User: The target is an Hpt domain-containing protein from Acidobacteriota: MGTPQQAMAEALDRLWKQHHPQIVERVSQIESATRALQANELSKDQQGQANAAAHKLAGVLGTFGLTKGTVLAREAELLYAGDAEPDPGSVPRLHEIASELKVLVSSRK

The starting design is a 73-residue minibinder: SKNLSEEEREKLENKEIALSLVGPHFRKIMSYDIEYFEEVASNPNSSPEKIADSADALAWQLEIFAQLFREVQ

Predicted structure:
Amino acid sequence: MGTPQQAMAEALDRLWKQHHPQIVERVSQIESATRALQANELSKDQQGQANAAAHKLAGVLGTFGLTKGTVLAREAELLYAGDAEPDPGSVPRLHEIASELKVLVSSRK
Amino acid sequence: SKNLSEEEREKLENKEIALSLVGPHFRKIMSYDIEYFEEVASNPNSSPEKIADSADALAWQLEIFAQLFREVQ
């Protein structure tokens, strides 16, 4: 027999699959902004988009129980926040964040 | 009669349990997005696009929670 906890988990799994393309796109926006930053080609618009993507990910990954993903996304949100471009020294960390987010998002079952 | 009453009681119990599992999680996540939106919208330096983005984040969460509660029924 299904329990309420099992019914909740099954519903979250179905919604994960439904929203997965949008989640993947937000991770890609962080990755693309980081590549642009590395190439000294990050625009203010792209930085704002990466900041918004990270913010959206922090909330949504928490909804799906990916607490580590929320922490990583909030770090990226802070790095892309504000009017000033991120310190280029942050590029290795931002690449690491994007890589870890990709793994978390692709391996959730 | 009794089968209907027992079935209705089980549905109510399952819904109440599902809401209690989501309630603290929902409140934490909604507070994050609501507080962010309020901060962004009240900041005179925020662009209209940033305000819209913060509203979009909140809307996405509400969409997911509405879908979730429909599915656990």

Where do they meet?

Advisor: Two binder helices lie across a mostly helical surface. On the first, Tyr32, Asp33 and Tyr36 gather around target His55. On the second, Trp60, Gln61 and Ile64 meet the region around target His19 and Val60, while Leu68 covers target Met8, Ala11, Leu12 and Leu15. All structures and binding effects here are computed, not measured. Each mutant is compared with the template, the best design so far.

User: What happens with p.Tyr36Ile+p.Gln67His in the binder?

Advisor: The predicted effect is strongly negative, and no reliable binding arrangement emerges. In the template, Tyr36 rests against target His55, while Gln67 touches target Leu15 and hydrogen-bonds to His19. Losing either role could matter.

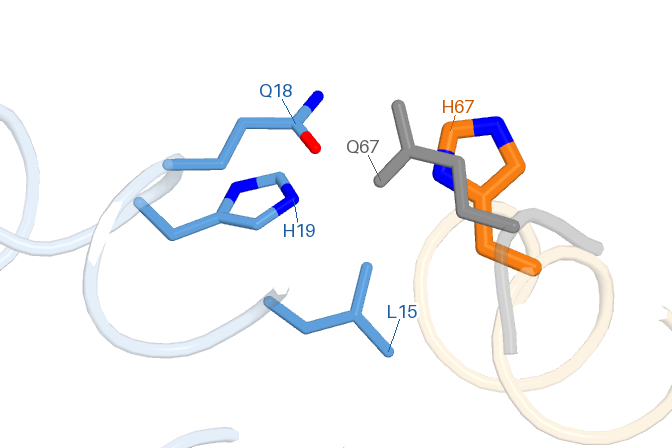
The p.Gln67His swap near target Leu15, Gln18 and His19, with the old side chain gray, the new one orange and target residues blue. Dashes in these pictures mark polar contacts in a single prediction; some don't hold up in repeat predictions, and the text doesn't count them.

User: And p.Ala57Asp+p.Phe65Met?

Advisor: This is predicted to be highly deleterious, again leaving the placement uncertain. Ala57 originally sits against target Lys56, and Phe65 against target Thr63. Aspartate might seem a good partner for lysine, but the spot may only accommodate something small.

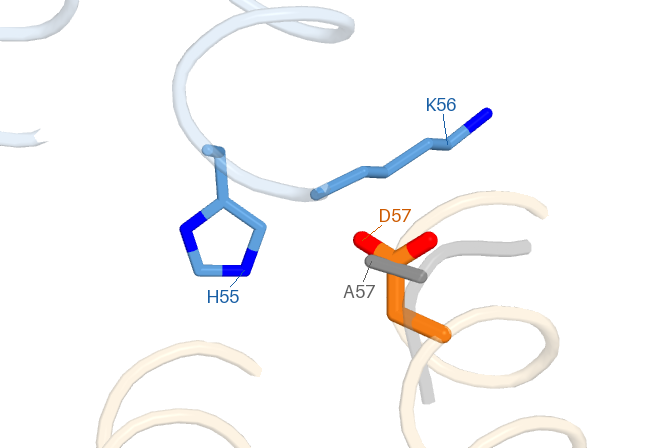
The p.Ala57Asp swap beside target His55 and Lys56.

User: How does p.His25Thr+p.Gln67Thr fare?

Advisor: It is predicted to be damaging. Binder position 25 loses its hydrogen bond to the target Gly62 backbone. Thr67 still touches target Leu15 but no longer bonds to His19. Threonine is probably too short for these jobs, although binder Trp60 gains a bond to target Gln22.

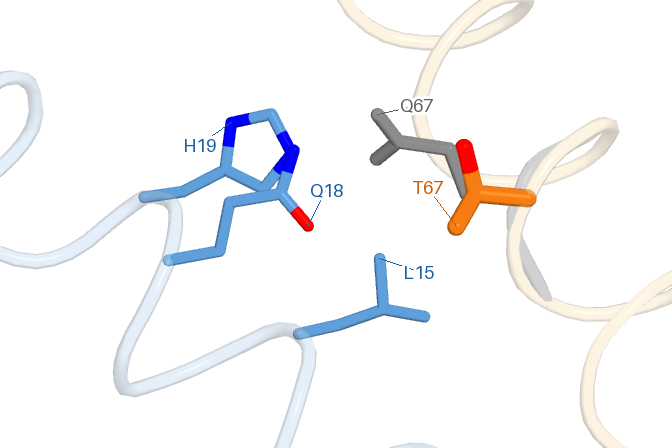
The p.Gln67Thr swap with target Leu15, Gln18 and His19.

User: What about p.Asp53Glu+p.Ala57Met?

Advisor: The predicted effect is severely negative, with no dependable model of the complex. Both swaps lengthen side chains that lie against the target, at Ala52 and Lys56 respectively. Both enlargements of Ala57 accompany large setbacks, which suggests crowding, though neither comes alone.

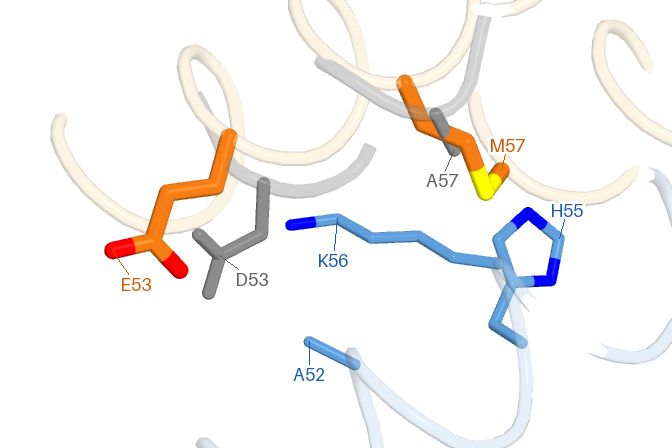
The p.Asp53Glu+p.Ala57Met mutant laid onto the template's pose, near target Ala52, His55 and Lys56.

User: What does p.Tyr36Leu+p.Leu68Ile do?

Advisor: It is predicted to be very damaging, and the binder's position becomes uncertain. Leucine cannot reproduce the flat ring of Tyr36 against target His55. Isoleucine branches nearer the backbone than Leu68 and may fit the target's Met8 to Leu15 patch poorly. Either could be responsible.

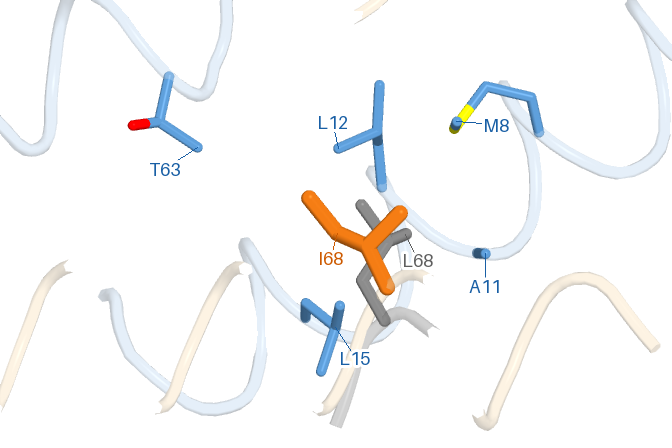
The p.Leu68Ile swap among target Met8, Ala11, Leu12, Leu15 and Thr63.

User: And p.Asp53Asn+p.Glu71Asp?

Advisor: These swaps are predicted to be neutral, and the template stays. Asn53 keeps the contact with target Ala52, so charge seems dispensable there. At binder position 71, a backbone hydrogen bond with target Arg14 replaces the salt bridge to it.

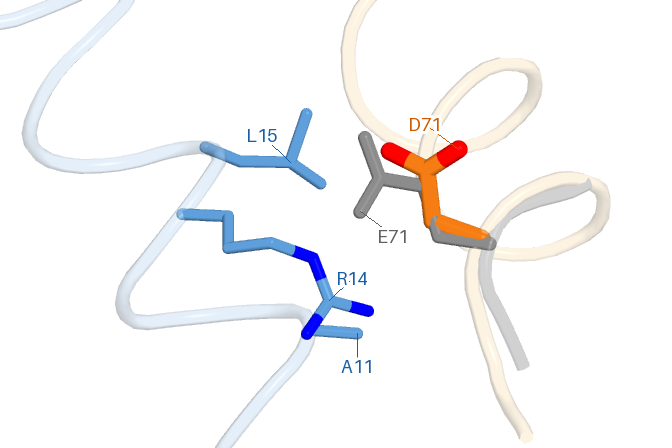
The p.Glu71Asp swap near target Ala11, Arg14 and Leu15.

User: How about p.Ile29Met+p.Asp33Glu?

Advisor: The predicted effect is positive, making this the new template. Glu33 keeps the hydrogen bond to target His55 and also lies against it, plausibly through its extra length. Met29 touches only target Gly62, where isoleucine also reached Gly59 and Thr63. Elsewhere, binder Phe26 meets target Thr63, binder Glu63 meets target His19, and binder Lys50 bonds to target Asn51. The credit belongs to the pair.

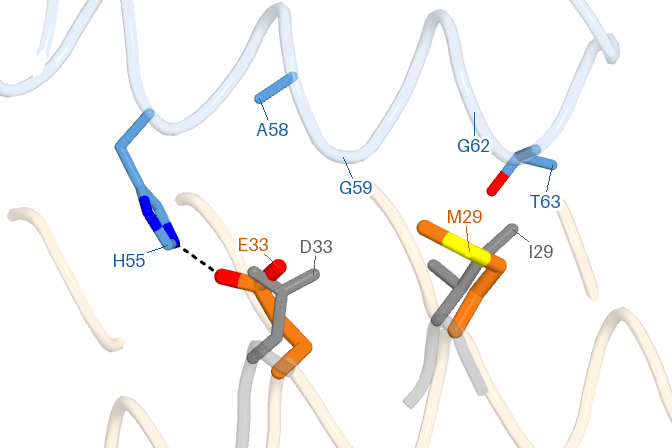
The p.Ile29Met+p.Asp33Glu swaps facing target His55, Gly59, Gly62 and Thr63.

User: What comes of p.Ser20Lys+p.Phe26Ala?

Advisor: It is predicted to be deleterious. Neither serine nor lysine at position 20 steadily contacts the target. Removing the Phe26 ring loses its contact with target Thr63, and binder Tyr32, Gln61 and Leu68 also shed contacts, so the ring may support the surrounding interface.

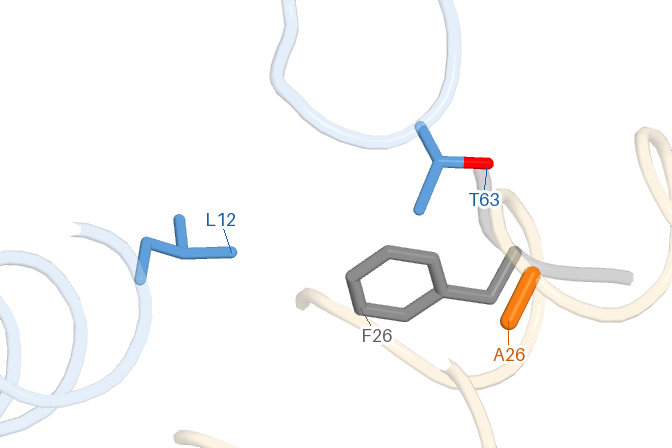
The p.Phe26Ala swap near target Leu12 and Thr63.

User: And p.Asn14Val+p.Ile17Gly?

Advisor: This pair is predicted to be advantageous and joins the template. Val14 touches target Thr3, where asparagine had no stable contact, while Gly17 only grazes the target Pro4 that isoleucine leaned on. Binder His25 gains target Met8 but loses its bond to Gly62, and binder Phe26 leaves target Thr63. A nonpolar contact and less bulk may let the target's N-terminal end settle better.

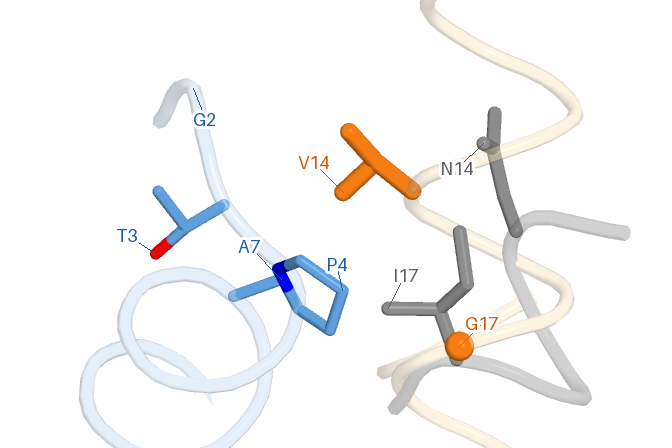
The p.Asn14Val+p.Ile17Gly swaps near target Thr3, Pro4 and Ala7, with the old binder laid onto the new pose.

User: What is the effect of p.Gln61Pro+p.Glu63Lys?

Advisor: The prediction is strongly negative. Gln61 hydrogen-bonds to target Thr63 and the Gly59 backbone, whereas proline merely brushes Thr63 and tends to disrupt helices. Binder Lys63 also gives up glutamate's contact with target His19.

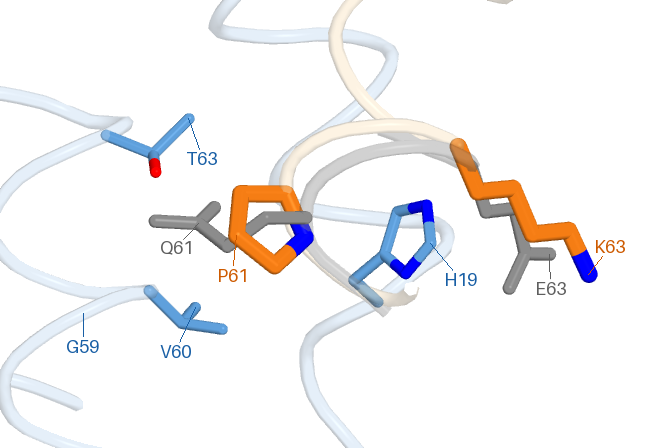
The p.Gln61Pro+p.Glu63Lys swaps opposite target His19, Gly59, Val60 and Thr63.

User: And p.Ala41Ser+p.Asn45Lys?

Advisor: This mutant is predicted to be tolerated, without displacing the template. Neither the helix position 41 nor the loop position 45 engages the target before or after, which probably explains it. Binder Met29 loses a contact with target Thr63 at little apparent cost.

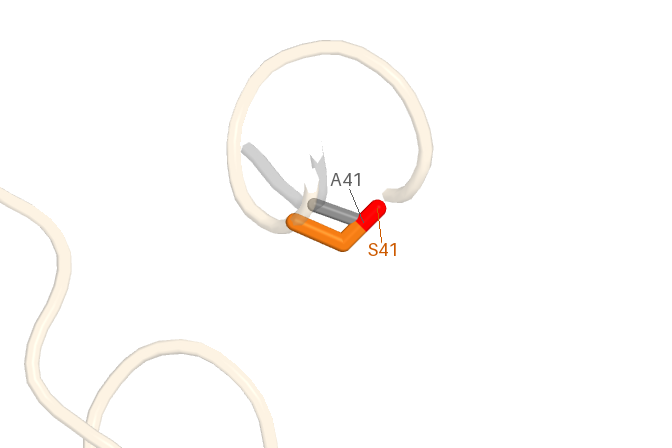
The p.Ala41Ser swap, with no target residue close enough to draw.

User: How does p.Glu33Phe+p.Glu71Met do?

Advisor: The predicted effect is negative. Phe33 lies against target His55 and Gly59 but cannot keep the hydrogen bond. Met71 touches target Ala11, Arg14 and Leu15 but forfeits the salt bridge. Binder Lys50 also loses target Asn51. Added nonpolar contact apparently fails to repay the polar losses.

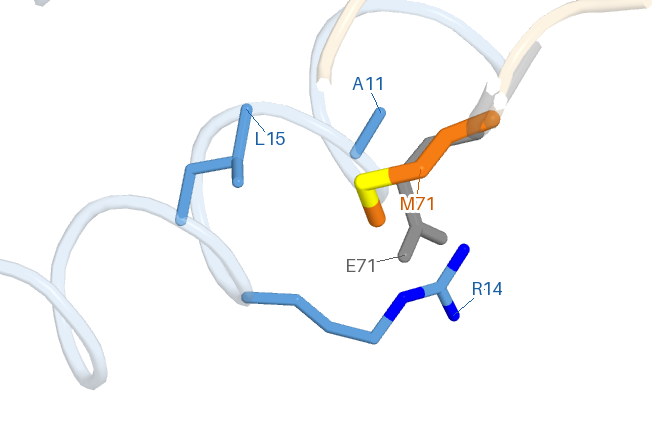
The p.Glu71Met swap alongside target Ala11, Arg14 and Leu15.

User: What about p.Val22Ile+p.Leu68Asp?

Advisor: It is predicted to be severely deleterious. Ile22 touches target Met8 just as valine does. Asp68 keeps only target Leu15, losing Ala11 and Leu12. A short, charged side chain on this hydrophobic patch is the likelier cause.

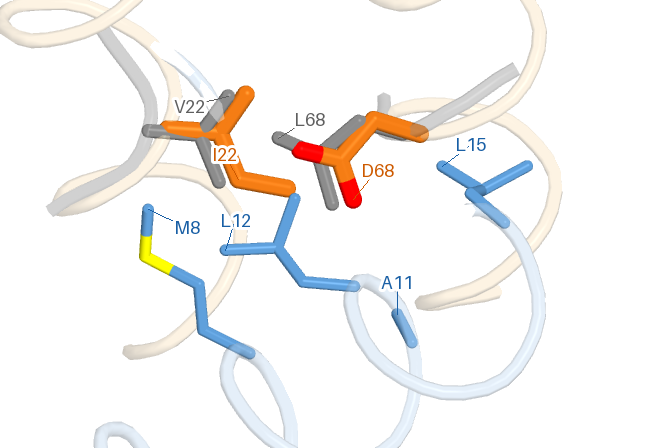
The p.Val22Ile+p.Leu68Asp swaps by target Met8, Ala11, Leu12 and Leu15.

User: And p.Leu21Phe+p.Met29Ala?

Advisor: A large negative effect is predicted. Leu21 nestles against target Pro4, Gln5 and Met8, while phenylalanine only skims Gln5. In the current template, Met29 spans target Gly59, Gly62 and Thr63, none of which alanine holds. One replacement seems too bulky and the other too small.

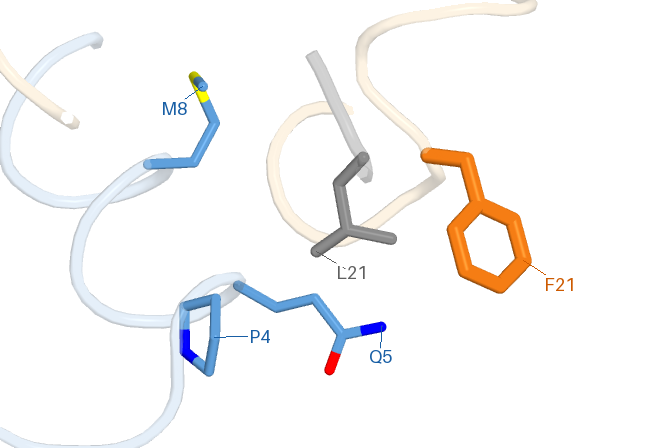
The p.Leu21Phe swap near target Pro4, Gln5 and Met8.

User: What happens with p.Glu33Arg+p.Phe65Tyr?

Advisor: The pair is predicted to be highly damaging. Arg33 keeps its hold on target His55 and adds bonds to the His55 and Lys56 backbone, and Tyr65 adds one to target Thr63. However, binder His25 loses target Met8 and Thr63, and Met29 loses Gly62. The new bonds may come at the expense of the first helix's fit.

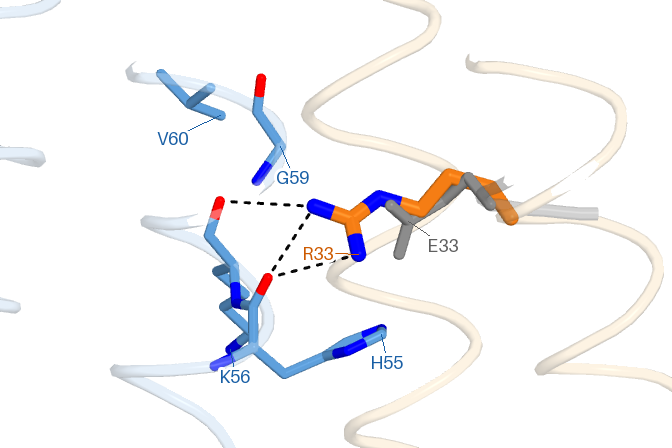
The p.Glu33Arg swap with target His55, Lys56, Gly59 and Val60.

User: And p.Ala18Asp+p.Asp56Asn?

Advisor: The predicted effect is strongly negative, and the binder shifts. Ala18 lightly touches target Pro4 and Ala7, whereas Asp18 grazes Gln5. Binder position 56 stays at the fringe of target Lys56. Binder Leu68 and Val72 gain target Met8, but Leu21 loses Pro4 and Gln5. A charge at position 18 may unsettle this end.

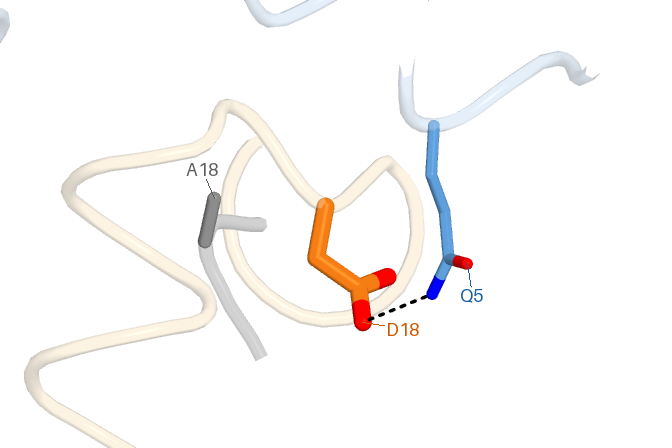
The p.Ala18Asp swap near target Gln5, with the old binder laid onto the new pose.

User: How about p.Lys50Ser+p.Leu68Trp?

Advisor: This is predicted to be very deleterious. Ser50 loses lysine's bond to target Asn51. Trp68 touches the same target Ala11, Leu12 and Leu15 as leucine, so its own contacts do not explain the drop. Its bulk may disturb neighbors, since binder Met29 and Phe65 leave target Thr63, though Phe26 regains it.

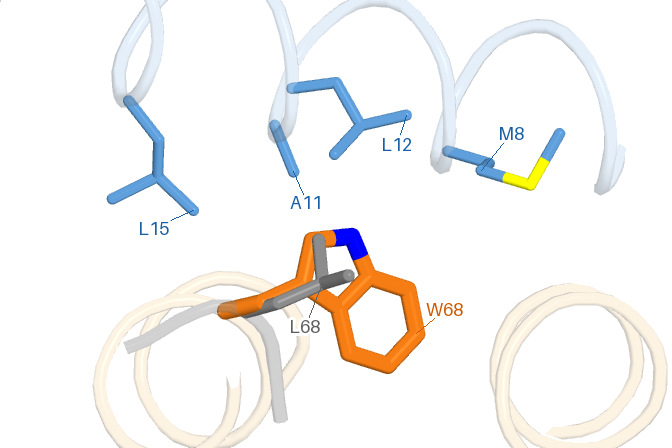
The p.Leu68Trp swap against target Met8, Ala11, Leu12 and Leu15.

User: And p.Met29Tyr+p.Gln61Ser?

Advisor: It is predicted to be severely damaging. Tyr29 keeps target Gly62 and Thr63 and bonds to the Gly62 backbone, but loses Gly59. Ser61 makes none of glutamine's contacts with target Gly59, Val60 and Thr63. As with proline, losing those hydrogen bonds is a plausible cause.

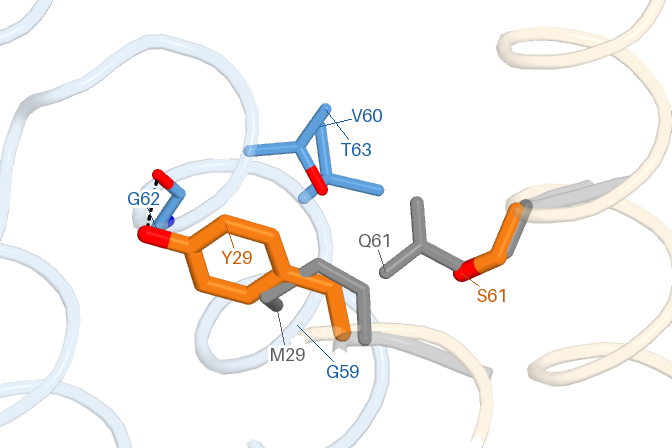
The p.Met29Tyr+p.Gln61Ser swaps facing target Gly59, Val60, Gly62 and Thr63.

User: Which design is best overall?

Advisor: The template carrying p.Asn14Val+p.Ile17Gly+p.Ile29Met+p.Asp33Glu, which has a confidently modelled interface and is predicted to be far better than the start.

Its sequence is: SKNLSEEEREKLEVKEGALSLVGPHFRKMMSYEIEYFEEVASNPNSSPEKIADSADALAWQLEIFAQLFREVQ

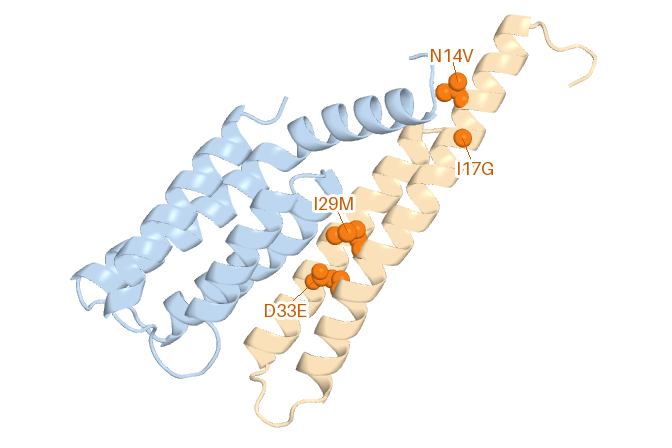
The whole final complex, with the target pale blue, the binder pale orange and side chains that differ from the start as orange spheres.

User: So what does this target want from a binder?

Advisor: Since the swaps come in pairs, single-position preferences are inferences. The predictions favor medium-sized nonpolar side chains along the target's first helix: Val14 by Thr3, Leu21 and Val22 by Met8, and Leu68 on Ala11, Leu12 and Leu15, with small residues at binder positions 17 and 18.

In the middle, they favor Met29 across the target's Gly59 to Thr63 stretch, where the glycines leave room to approach, with His25 and Gln61 supplying hydrogen bonds and Phe65 against target Thr63. Binder Trp60 and Ile64, never swapped, cover target His19 and Val60.

Around target His55, the predictions favor aromatic Tyr32 and Tyr36 with a hydrogen-bonding Glu33. At the edges, they favor Lys50 by target Asn51, Gln67 by target His19 and an acidic residue at position 71 by target Arg14.

They disfavor enlarging Ala57, adding charge at positions 18 or 68, placing large rings at 21 or 68, and shortening Gln61 or Gln67. Extra hydrogen bonds offer no predicted benefit when the surrounding fit is lost.